User: My target is a DUF2316 domain-containing protein from an unclassified Enterococcus, and my binder is an antibody Fv.

Target sequence: MSLTPQEMQATRTSFQENITLLNQSFEEIAQALNTSAAYVQAVANLDAVHIEDPWILKNYLEGQLQHSGKKPIPFTALKGDFHQYWFLDSQRIESGKLERSN

Starting Fv: VH: EVQLVESGGGLVQPGRSLKLSCLASGSTSGIRVLKWIRQAPGKGLEWVASITVETGTTYYADTVKGRFTISRDNARNTLYLQMTSLRSEDTALYYCAAGTVRSLFDFRLFWGPGTVVTVSS VL: EIVLTQSPTTMAASPGEKVTLNCLASSSLEEVTWYQQKSGASPKLWIYGTSNLASGVPNRFSGSGSGTSYSLAISSMEAEDVATYYCLHDVDVEPVTFGAGTKLELK

Backbone model:
Amino acid sequence: MSLTPQEMQATRTSFQENITLLNQSFEEIAQALNTSAAYVQAVANLDAVHIEDPWILKNYLEGQLQHSGKKPIPFTALKGDFHQYWFLDSQRIESGKLERSN
Amino acid sequence: EVQLVESGGGLVQPGRSLKLSCLASGSTSGIRVLKWIRQAPGKGLEWVASITVETGTTYYADTVKGRFTISRDNARNTLYLQMTSLRSEDTALYYCAAGTVRSLFDFRLFWGPGTVVTVSS
Amino acid sequence: EIVLTQSPTTMAASPGEKVTLNCLASSSLEEVTWYQQKSGASPKLWIYGTSNLASGVPNRFSGSGSGTSYSLAISSMEAEDVATYYCLHDVDVEPVTFGAGTKLELK
Repeated sequence: MSLTPQEMQATRTSFQENITLLNQSFEEIAQALNTSAAYVQAVANLDAVHIEDPWILKNYLEGQLQHSGKKPIPFTALKGDFHQYWFLDSQRIESGKLERSN
Repeated sequence: EVQLVESGGGLVQPGRSLKLSCLASGSTSGIRVLKWIRQAPGKGLEWVASITVETGTTYYADTVKGRFTISRDNARNTLYLQMTSLRSEDTALYYCAAGTVRSLFDFRLFWGPGTVVTVSS
Repeated sequence: EIVLTQSPTTMAASPGEKVTLNCLASSSLEEVTWYQQKSGASPKLWIYGTSNLASGVPNRFSGSGSGTSYSLAISSMEAEDVATYYCLHDVDVEPVTFGAGTKLELK
């Protein structure tokens, strides 16, 4: 659903903290998500093209941190089972890829 | 913007059937869910049924489950509500609504003007 | 099933008065949406995401709340604000839940 300005800022901060904790470059993240480093930065700043894209980045960061034995820093928005929300394309999120060229 | 126009309402006797239609036009590509919502005279809004665009999954209010069927014709951009075993308490203005995603932070329902169903002896 | 309880059922306010309409949820929600409905018209989106005013909604309106308790406020009642206001939880694929509405009248 829609995010308040406060929720948007908290979400940007959570992305920054998790990316820092993961210690991957934007280029490494972009390669994994089939996109550009610039678009990864845009998604983390909530300037994404698709409403699904912040969820894709969140899932990637959490998955990579858990695989590395690190505890993800929780998000205060982007919570719940994305399959349950009518505004999200769950198949796009499950693909785990960000689209730049469509 | 998306535009919705309902049709098919009318006066019917209890126990009979009626099929409502809702034509969607305009910017329909952002629609993620379609809904029927009704309002009995002098009463509040009551959700009736929903269908998702992604999977075609249907949901019904308990008051209509087993009697009403929501369906969609993708080729015609038309939502349907098949109503059977109609009762006087089904008398209402029936609205079609579309849940749309317009941007990252803009999800909302668009509503049609409604079609009147009167169930009376 | 989530139940939304709106209070009061009916409220009258004089021009210039502050108005607060309440919506109580039976379990914690992420957000609520408010609709304004004038007699004889379709419902109009009024406040979304708990606190964001829809396009064209006057700044005298505000929305707030979290968890189970949400409200719509009017800082200064005007005659054009006479309507029924519904709170709604509508983000899940499961059934949409409406409050029964609060009818706001001019005193």

Where is the site?

Model: It spans the target's N-terminal residues, a patch from L46 to P54, and a stretch from Q84 to Q91 containing the aromatic run Y85, W86 and F87. All structures and outcomes here are computed, with nothing measured at the bench. Binder residues carry a VH or VL label, and unlabelled residues are the target's. Numbering is sequential along each chain, with no antibody scheme applied.

User: Where does the first step, VH T100->N with VH V101->T, stand relative to the starting design?

Model: Far behind in predicted binding, so the start remains the incumbent, the best design so far. In CDR-H3, VH V101 rests against I51 and F87, while VH T100 grazes W86. The variant cannot be placed reliably. A threonine hydroxyl may suit that greasy contact poorly, though either replacement could be responsible.

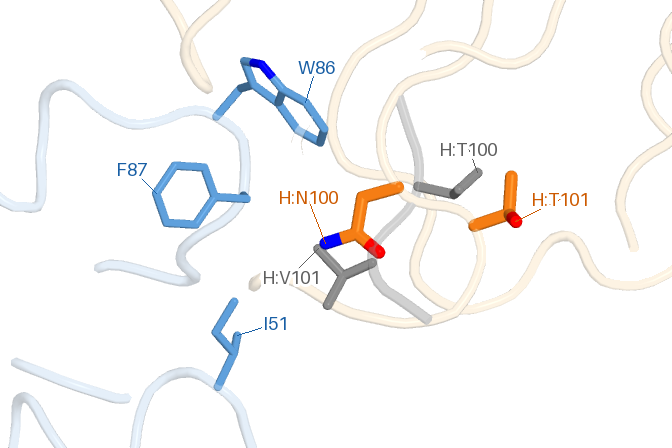
VH T100->N and VH V101->T are overlaid on the earlier pose near I51, W86 and F87, with old side chains gray, new ones orange and target residues blue. Each close-up shows one of several predicted models, with close polar atoms joined by dashes; only those that persist from model to model count as bonds in the text.

User: Is VL D92->S with VL E94->I worse at binding than the incumbent?

Model: No, it is predicted to be equivalent, and the incumbent stays. Both CDR-L3 acids only brush the target around Q84. The serine remains marginal and the isoleucine makes no lasting contact, so neither charge seems essential.

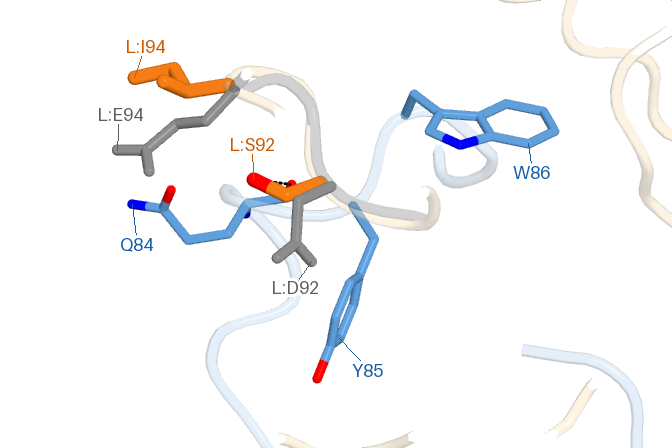
VL D92->S and VL E94->I are shown beside Q84, Y85 and W86.

User: Would I regret ordering VH L104->M with VL E31->V?

Model: Not really; predicted binding is unchanged, though neither is kept. VH L104 in CDR-H3 lies against L46, I51 and P54. Methionine, similarly hydrophobic, preserves these contacts and reaches A48. In CDR-L1, valine gives up only a faint touch on M1 and S2.

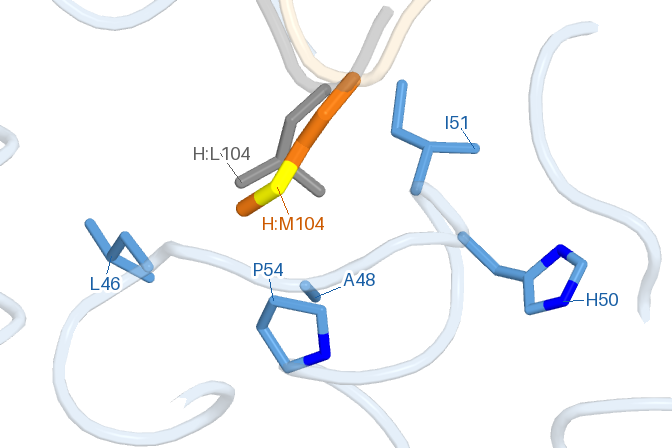
VH L104->M is shown among L46, A48, I51 and P54.

User: Does VH E54->L weaken or strengthen binding?

Model: Neither; modelled binding is steady, and the incumbent stays. This CDR-H2 glutamate hydrogen-bonds with S90 and the Q91 backbone, but sits near the like-charged D89. Leucine simply leans on D89. Relief from repulsion may offset the lost hydrogen bonds.

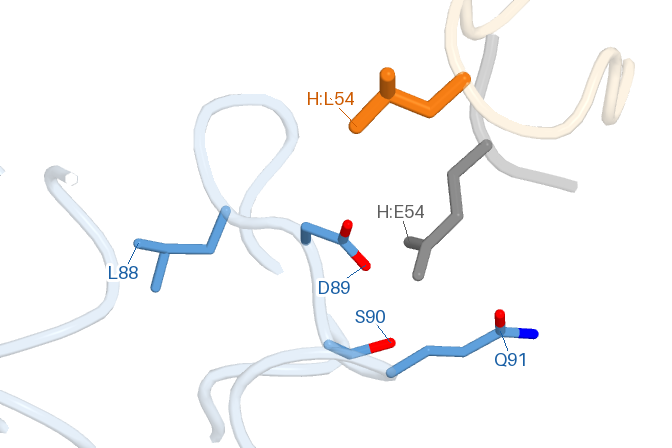
VH E54->L is shown near D89, S90 and Q91.

User: Does VH F105->Y with VH R108->Y make this a weaker binder?

Model: Yes, weaker by prediction, so both CDR-H3 replacements are dropped. VH F105 nestles among L3, M8 and L46, while VH R108 skims W86. No dependable pose emerges for the variant. An added hydroxyl may be unwelcome in that nonpolar patch, but losing the arginine could also matter.

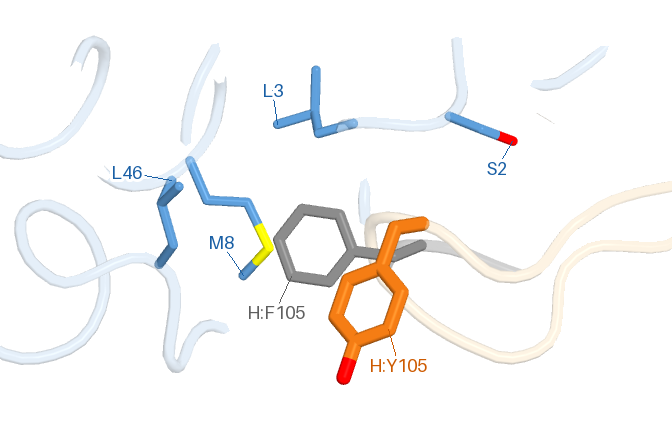
VH F105->Y is shown with L3, M8 and L46.

User: Where does the combination of VH V101->T, VH F105->L and VL D90->S stand against the incumbent?

Model: Far behind in computed binding, and it is discarded. The original VH residues cover hydrophobic surface around I51, F87 and L46, and the VL D90 backbone hydrogen-bonds to W86. The new contacts are too uncertain to describe. VH V101->T has now featured in two large setbacks, which makes it suspect without isolating it.

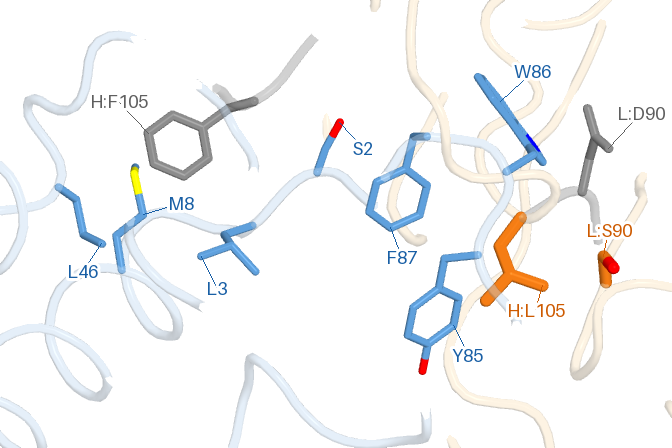
VH F105->L and VL D90->S are overlaid on the earlier pose near L3, M8, L46 and W86.

User: Is VL D90->Y with VL V91->I worse at binding than the incumbent?

Model: Yes, it is predicted to be far worse, and neither is kept. Both original CDR-L3 residues hydrogen-bond to W86 through their backbones, and VL V91 also contacts Y85 and F87. The variant has no trustworthy placement. Larger side chains may disturb the loop shape that aligns those bonds.

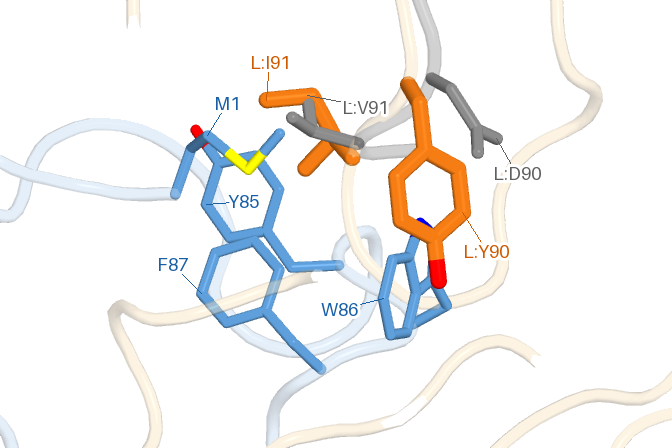
VL D90->Y and VL V91->I are overlaid on the earlier pose beside Y85, W86 and F87.

User: Is VL Y48->V something I'd regret ordering?

Model: Not really; expected binding is unchanged, and the tyrosine stays. This framework position only grazes S2 with either side chain, so there seems to be little contact to lose.

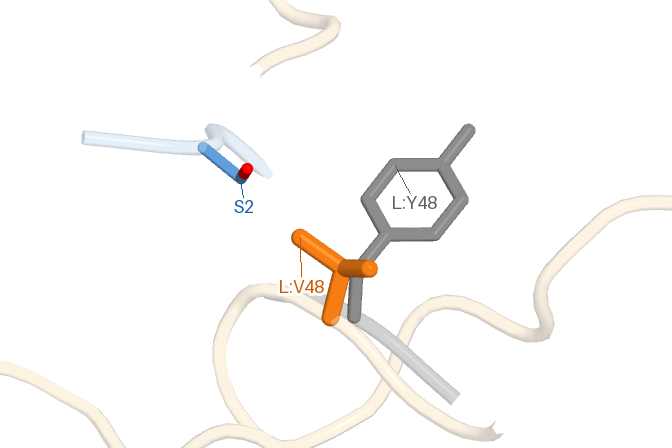
VL Y48->V is shown next to S2.

User: Does VH T100->V weaken or strengthen binding?

Model: It strengthens predicted binding and becomes the incumbent. Both residues merely brush W86, so the contacts do not explain the gain. Valine exchanges threonine's hydroxyl for a methyl group while keeping its branched shape, which might help CDR-H3 pack internally.

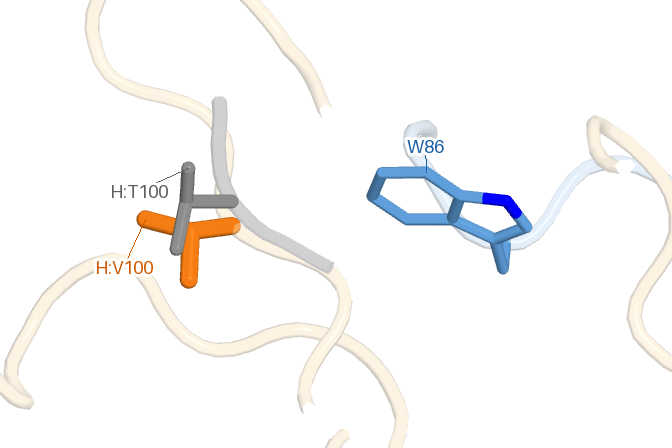
VH T100->V is shown next to W86.

User: Does VH V33->I with VL V93->K make this a weaker binder?

Model: No, a stronger one by prediction, and both carry forward. In CDR-H1, isoleucine retains the W86 contact with a little more hydrophobic bulk. In CDR-L3, lysine keeps valine's backbone pairing with Q84 and its packing against Q84 and W86, while adding Y85 and a hydrogen bond to the H83 backbone. Its long stem and polar tip suit that double role. Elsewhere, VH L104 gains A48 and VH E54 loses its hold on S90. The credit cannot be divided between the replacements.

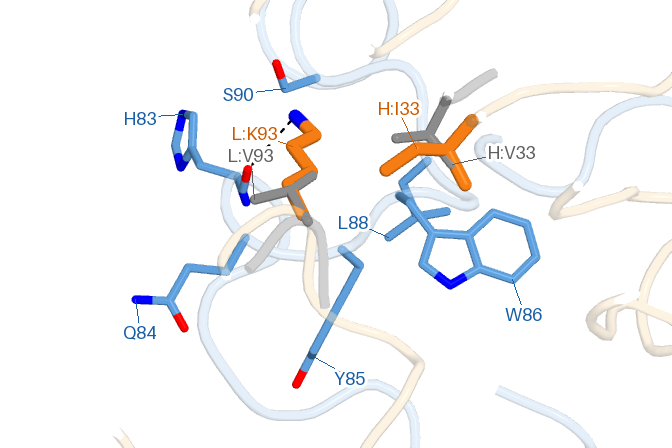
VH V33->I and VL V93->K are shown with H83, Q84, Y85 and W86.

User: Where do VH F107->Y, VL V91->L and VL D92->S together stand against the incumbent?

Model: Level in predicted binding, so none is adopted. In CDR-H3, tyrosine keeps phenylalanine's contacts with M1, S2, I51, W86 and F87, and adds a hydrogen bond to the M1 backbone. Leucine reproduces valine's contacts, serine stays peripheral, and VL E30 loses touch with M1. An extra hydrogen bond need not bring a net gain.

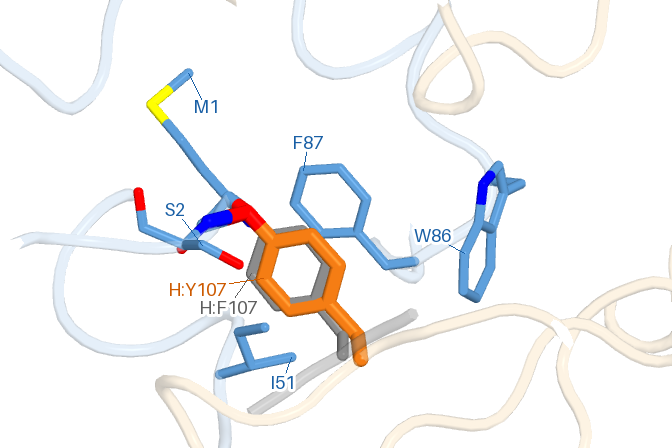
VH F107->Y is shown among M1, S2, I51, W86 and F87.

User: Is the variant with VH I33->W, VH F107->Y and VL N52->L worse at binding?

Model: Yes, far worse in the predictions, and it is dropped. Tryptophan still meets W86, and the CDR-L2 leucine lies against S2 and T4, where asparagine only skims T4. The tyrosine again bonds to M1 but now misses I51, and VH F105 loses M8. Since that tyrosine is tolerated in the previous step, suspicion falls on the other replacements, perhaps through tryptophan crowding the interface.

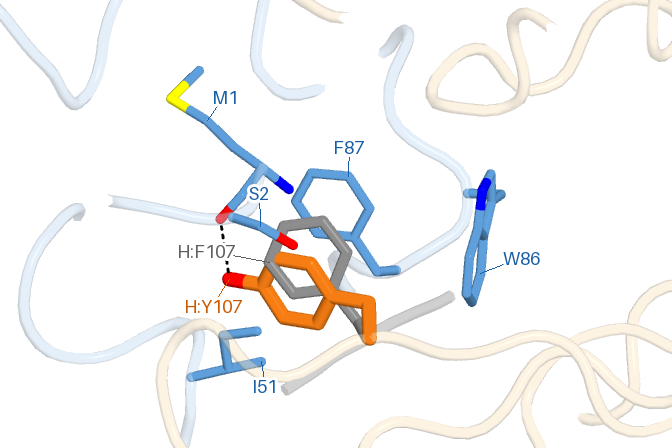
VH F107->Y is shown in this variant with M1, S2, I51, W86 and F87.

User: Would I regret ordering VH F107->V with VH L109->F?

Model: No, the pair improves predicted binding and joins the incumbent. VH V107 gives up I51 but retains M1, W86 and F87, and its backbone hydrogen-bonds to S2. VH F109 settles against W86, which leucine hardly reaches. VH F105 gains backbone pairing with L3 and contacts with P54 and L78, though it loses M8 and VL E30 loses M1. Moving the aromatic bulk along CDR-H3 may let the loop seat better against the target's N-terminus.

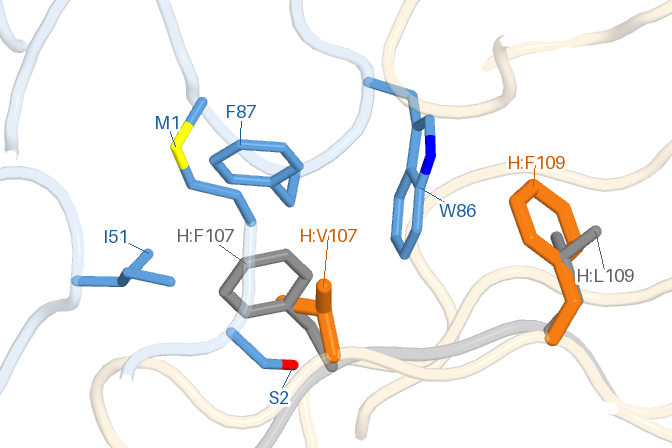
VH F107->V and VH L109->F are shown with M1, S2, I51, W86 and F87.

User: Do VH E54->R, VL Y48->W and VL D92->S together weaken or strengthen binding?

Model: They strengthen modelled binding, and all three carry forward. Arginine turns the like-charge encounter with D89 into a salt bridge and hydrogen-bonds to Q91. Tryptophan's broader ring extends tyrosine's S2 contact to L3 and T4. Serine bonds to the Q84 backbone, where aspartate makes only glancing contact. Because that serine also appears in two neutral steps, the other replacements seem likelier contributors, but none is isolated.

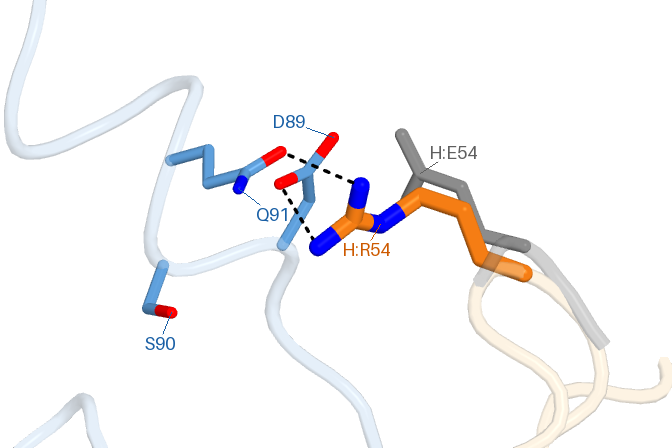
VH E54->R is shown near D89, S90 and Q91.

User: Does VH R32->Y make this a weaker binder?

Model: Yes, it is predicted to be far weaker, so the arginine stays. In CDR-H1, VH R32 forms a salt bridge with E52, hydrogen-bonds to the F87 backbone and lies along W86 and F87. Tyrosine retains only the packing. The bonds from VH R54 to Q91 and VL K93 to H83 also disappear. As a lone replacement, this suggests that arginine's polar contacts help position the wider interface.

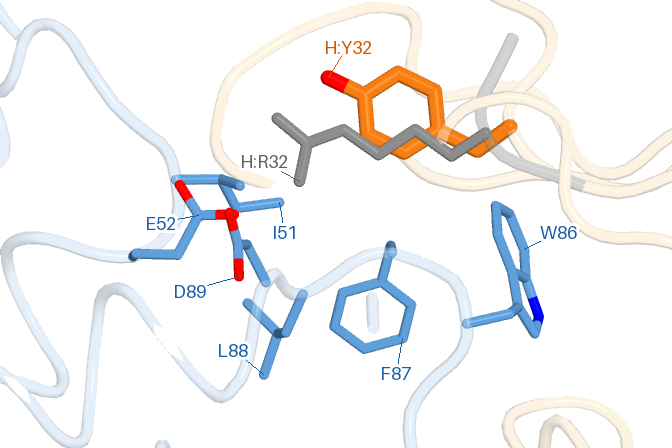
VH R32->Y is shown with E52, W86 and F87.

User: Where does the combination of VH R54->Q, VH G99->Y and VH D106->L stand?

Model: Far behind the incumbent in predicted binding, and it is rejected. Its pose is uncertain, but neutral glutamine cannot reproduce the salt bridge with D89. VH G99 and VH D106 scarcely reach W86 and S2, respectively, so any harm from replacing them might come through the shape of CDR-H3.

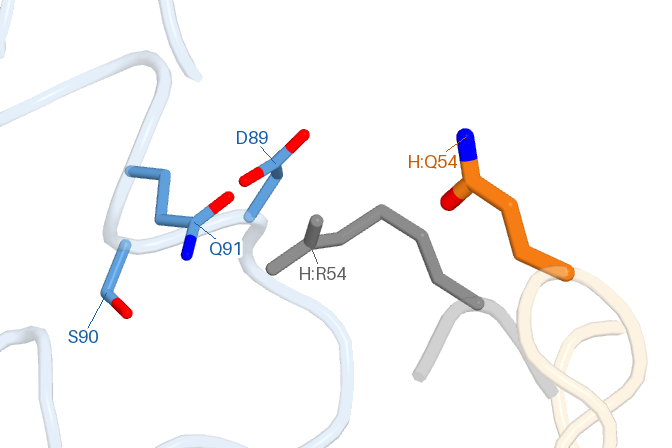
VH R54->Q is shown near D89, S90 and Q91.

User: Is VL E30->M with VL K93->E worse at binding than the incumbent?

Model: Yes, computed binding is worse, and neither is kept. In CDR-L1, glutamate contacts K79 and G80, whereas methionine contacts M1, K79 and Y85. VL E93 preserves the backbone pairing with Q84 and the W86 contact, but loses lysine's bond to H83 and its packing against Q84 and Y85. A carboxylate cannot donate a hydrogen bond to a backbone carbonyl, which may explain part of the decline.

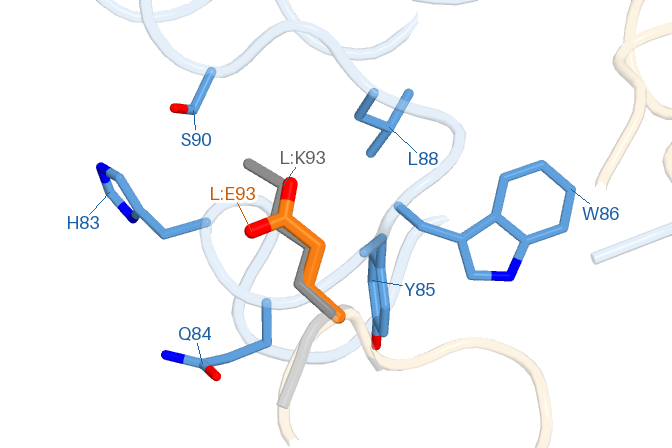
VL K93->E is shown with H83, Q84, Y85 and W86.

User: Which design is best overall?

Model: The incumbent carrying VH V33->I, VH E54->R, VH T100->V, VH F107->V, VH L109->F, VL Y48->W, VL D92->S and VL V93->K. Its predicted binding is far better than the start's, and its interface is modelled with confidence.

Final Fv: VH: EVQLVESGGGLVQPGRSLKLSCLASGSTSGIRILKWIRQAPGKGLEWVASITVRTGTTYYADTVKGRFTISRDNARNTLYLQMTSLRSEDTALYYCAAGVVRSLFDVRFFWGPGTVVTVSS VL: EIVLTQSPTTMAASPGEKVTLNCLASSSLEEVTWYQQKSGASPKLWIWGTSNLASGVPNRFSGSGSGTSYSLAISSMEAEDVATYYCLHDVSKEPVTFGAGTKLELK

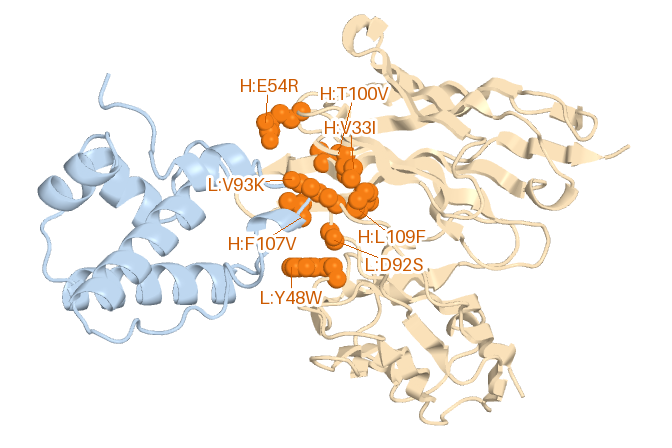
The whole final complex is shown with the target pale blue, the binder pale orange and side chains that differ from the start as orange spheres.

User: What does this target want from a binder?

Model: The predictions favor surrounding W86 and F87 with hydrophobic side chains: compact ones at VH I33, VH V101, VH V107 and VL V91, and a ring at VH F109. Nonpolar VH L104 and VH F105 cover the L46 patch, with methionine apparently tolerated at the former, while the broad ring of VL W48 covers S2 to T4. VH V100 is favored over threonine despite little direct contact.

Around that core, they favor arginines facing the target's acids, with VH R32 at E52 the best supported and VH R54 at D89. CDR-L3 should keep its backbone bonds to Q84 and W86, with a long hydrogen-bond donor such as VL K93 reaching H83.

They argue most directly against trading VH R32 for tyrosine. Less certainly, because these replacements come in groups, they disfavor hydroxyls at VH positions 101 and 105, large rings at VH positions 33 and 99 or VL position 90, and an acid at VL position 93. Whether any of these designs really binds remains unknown.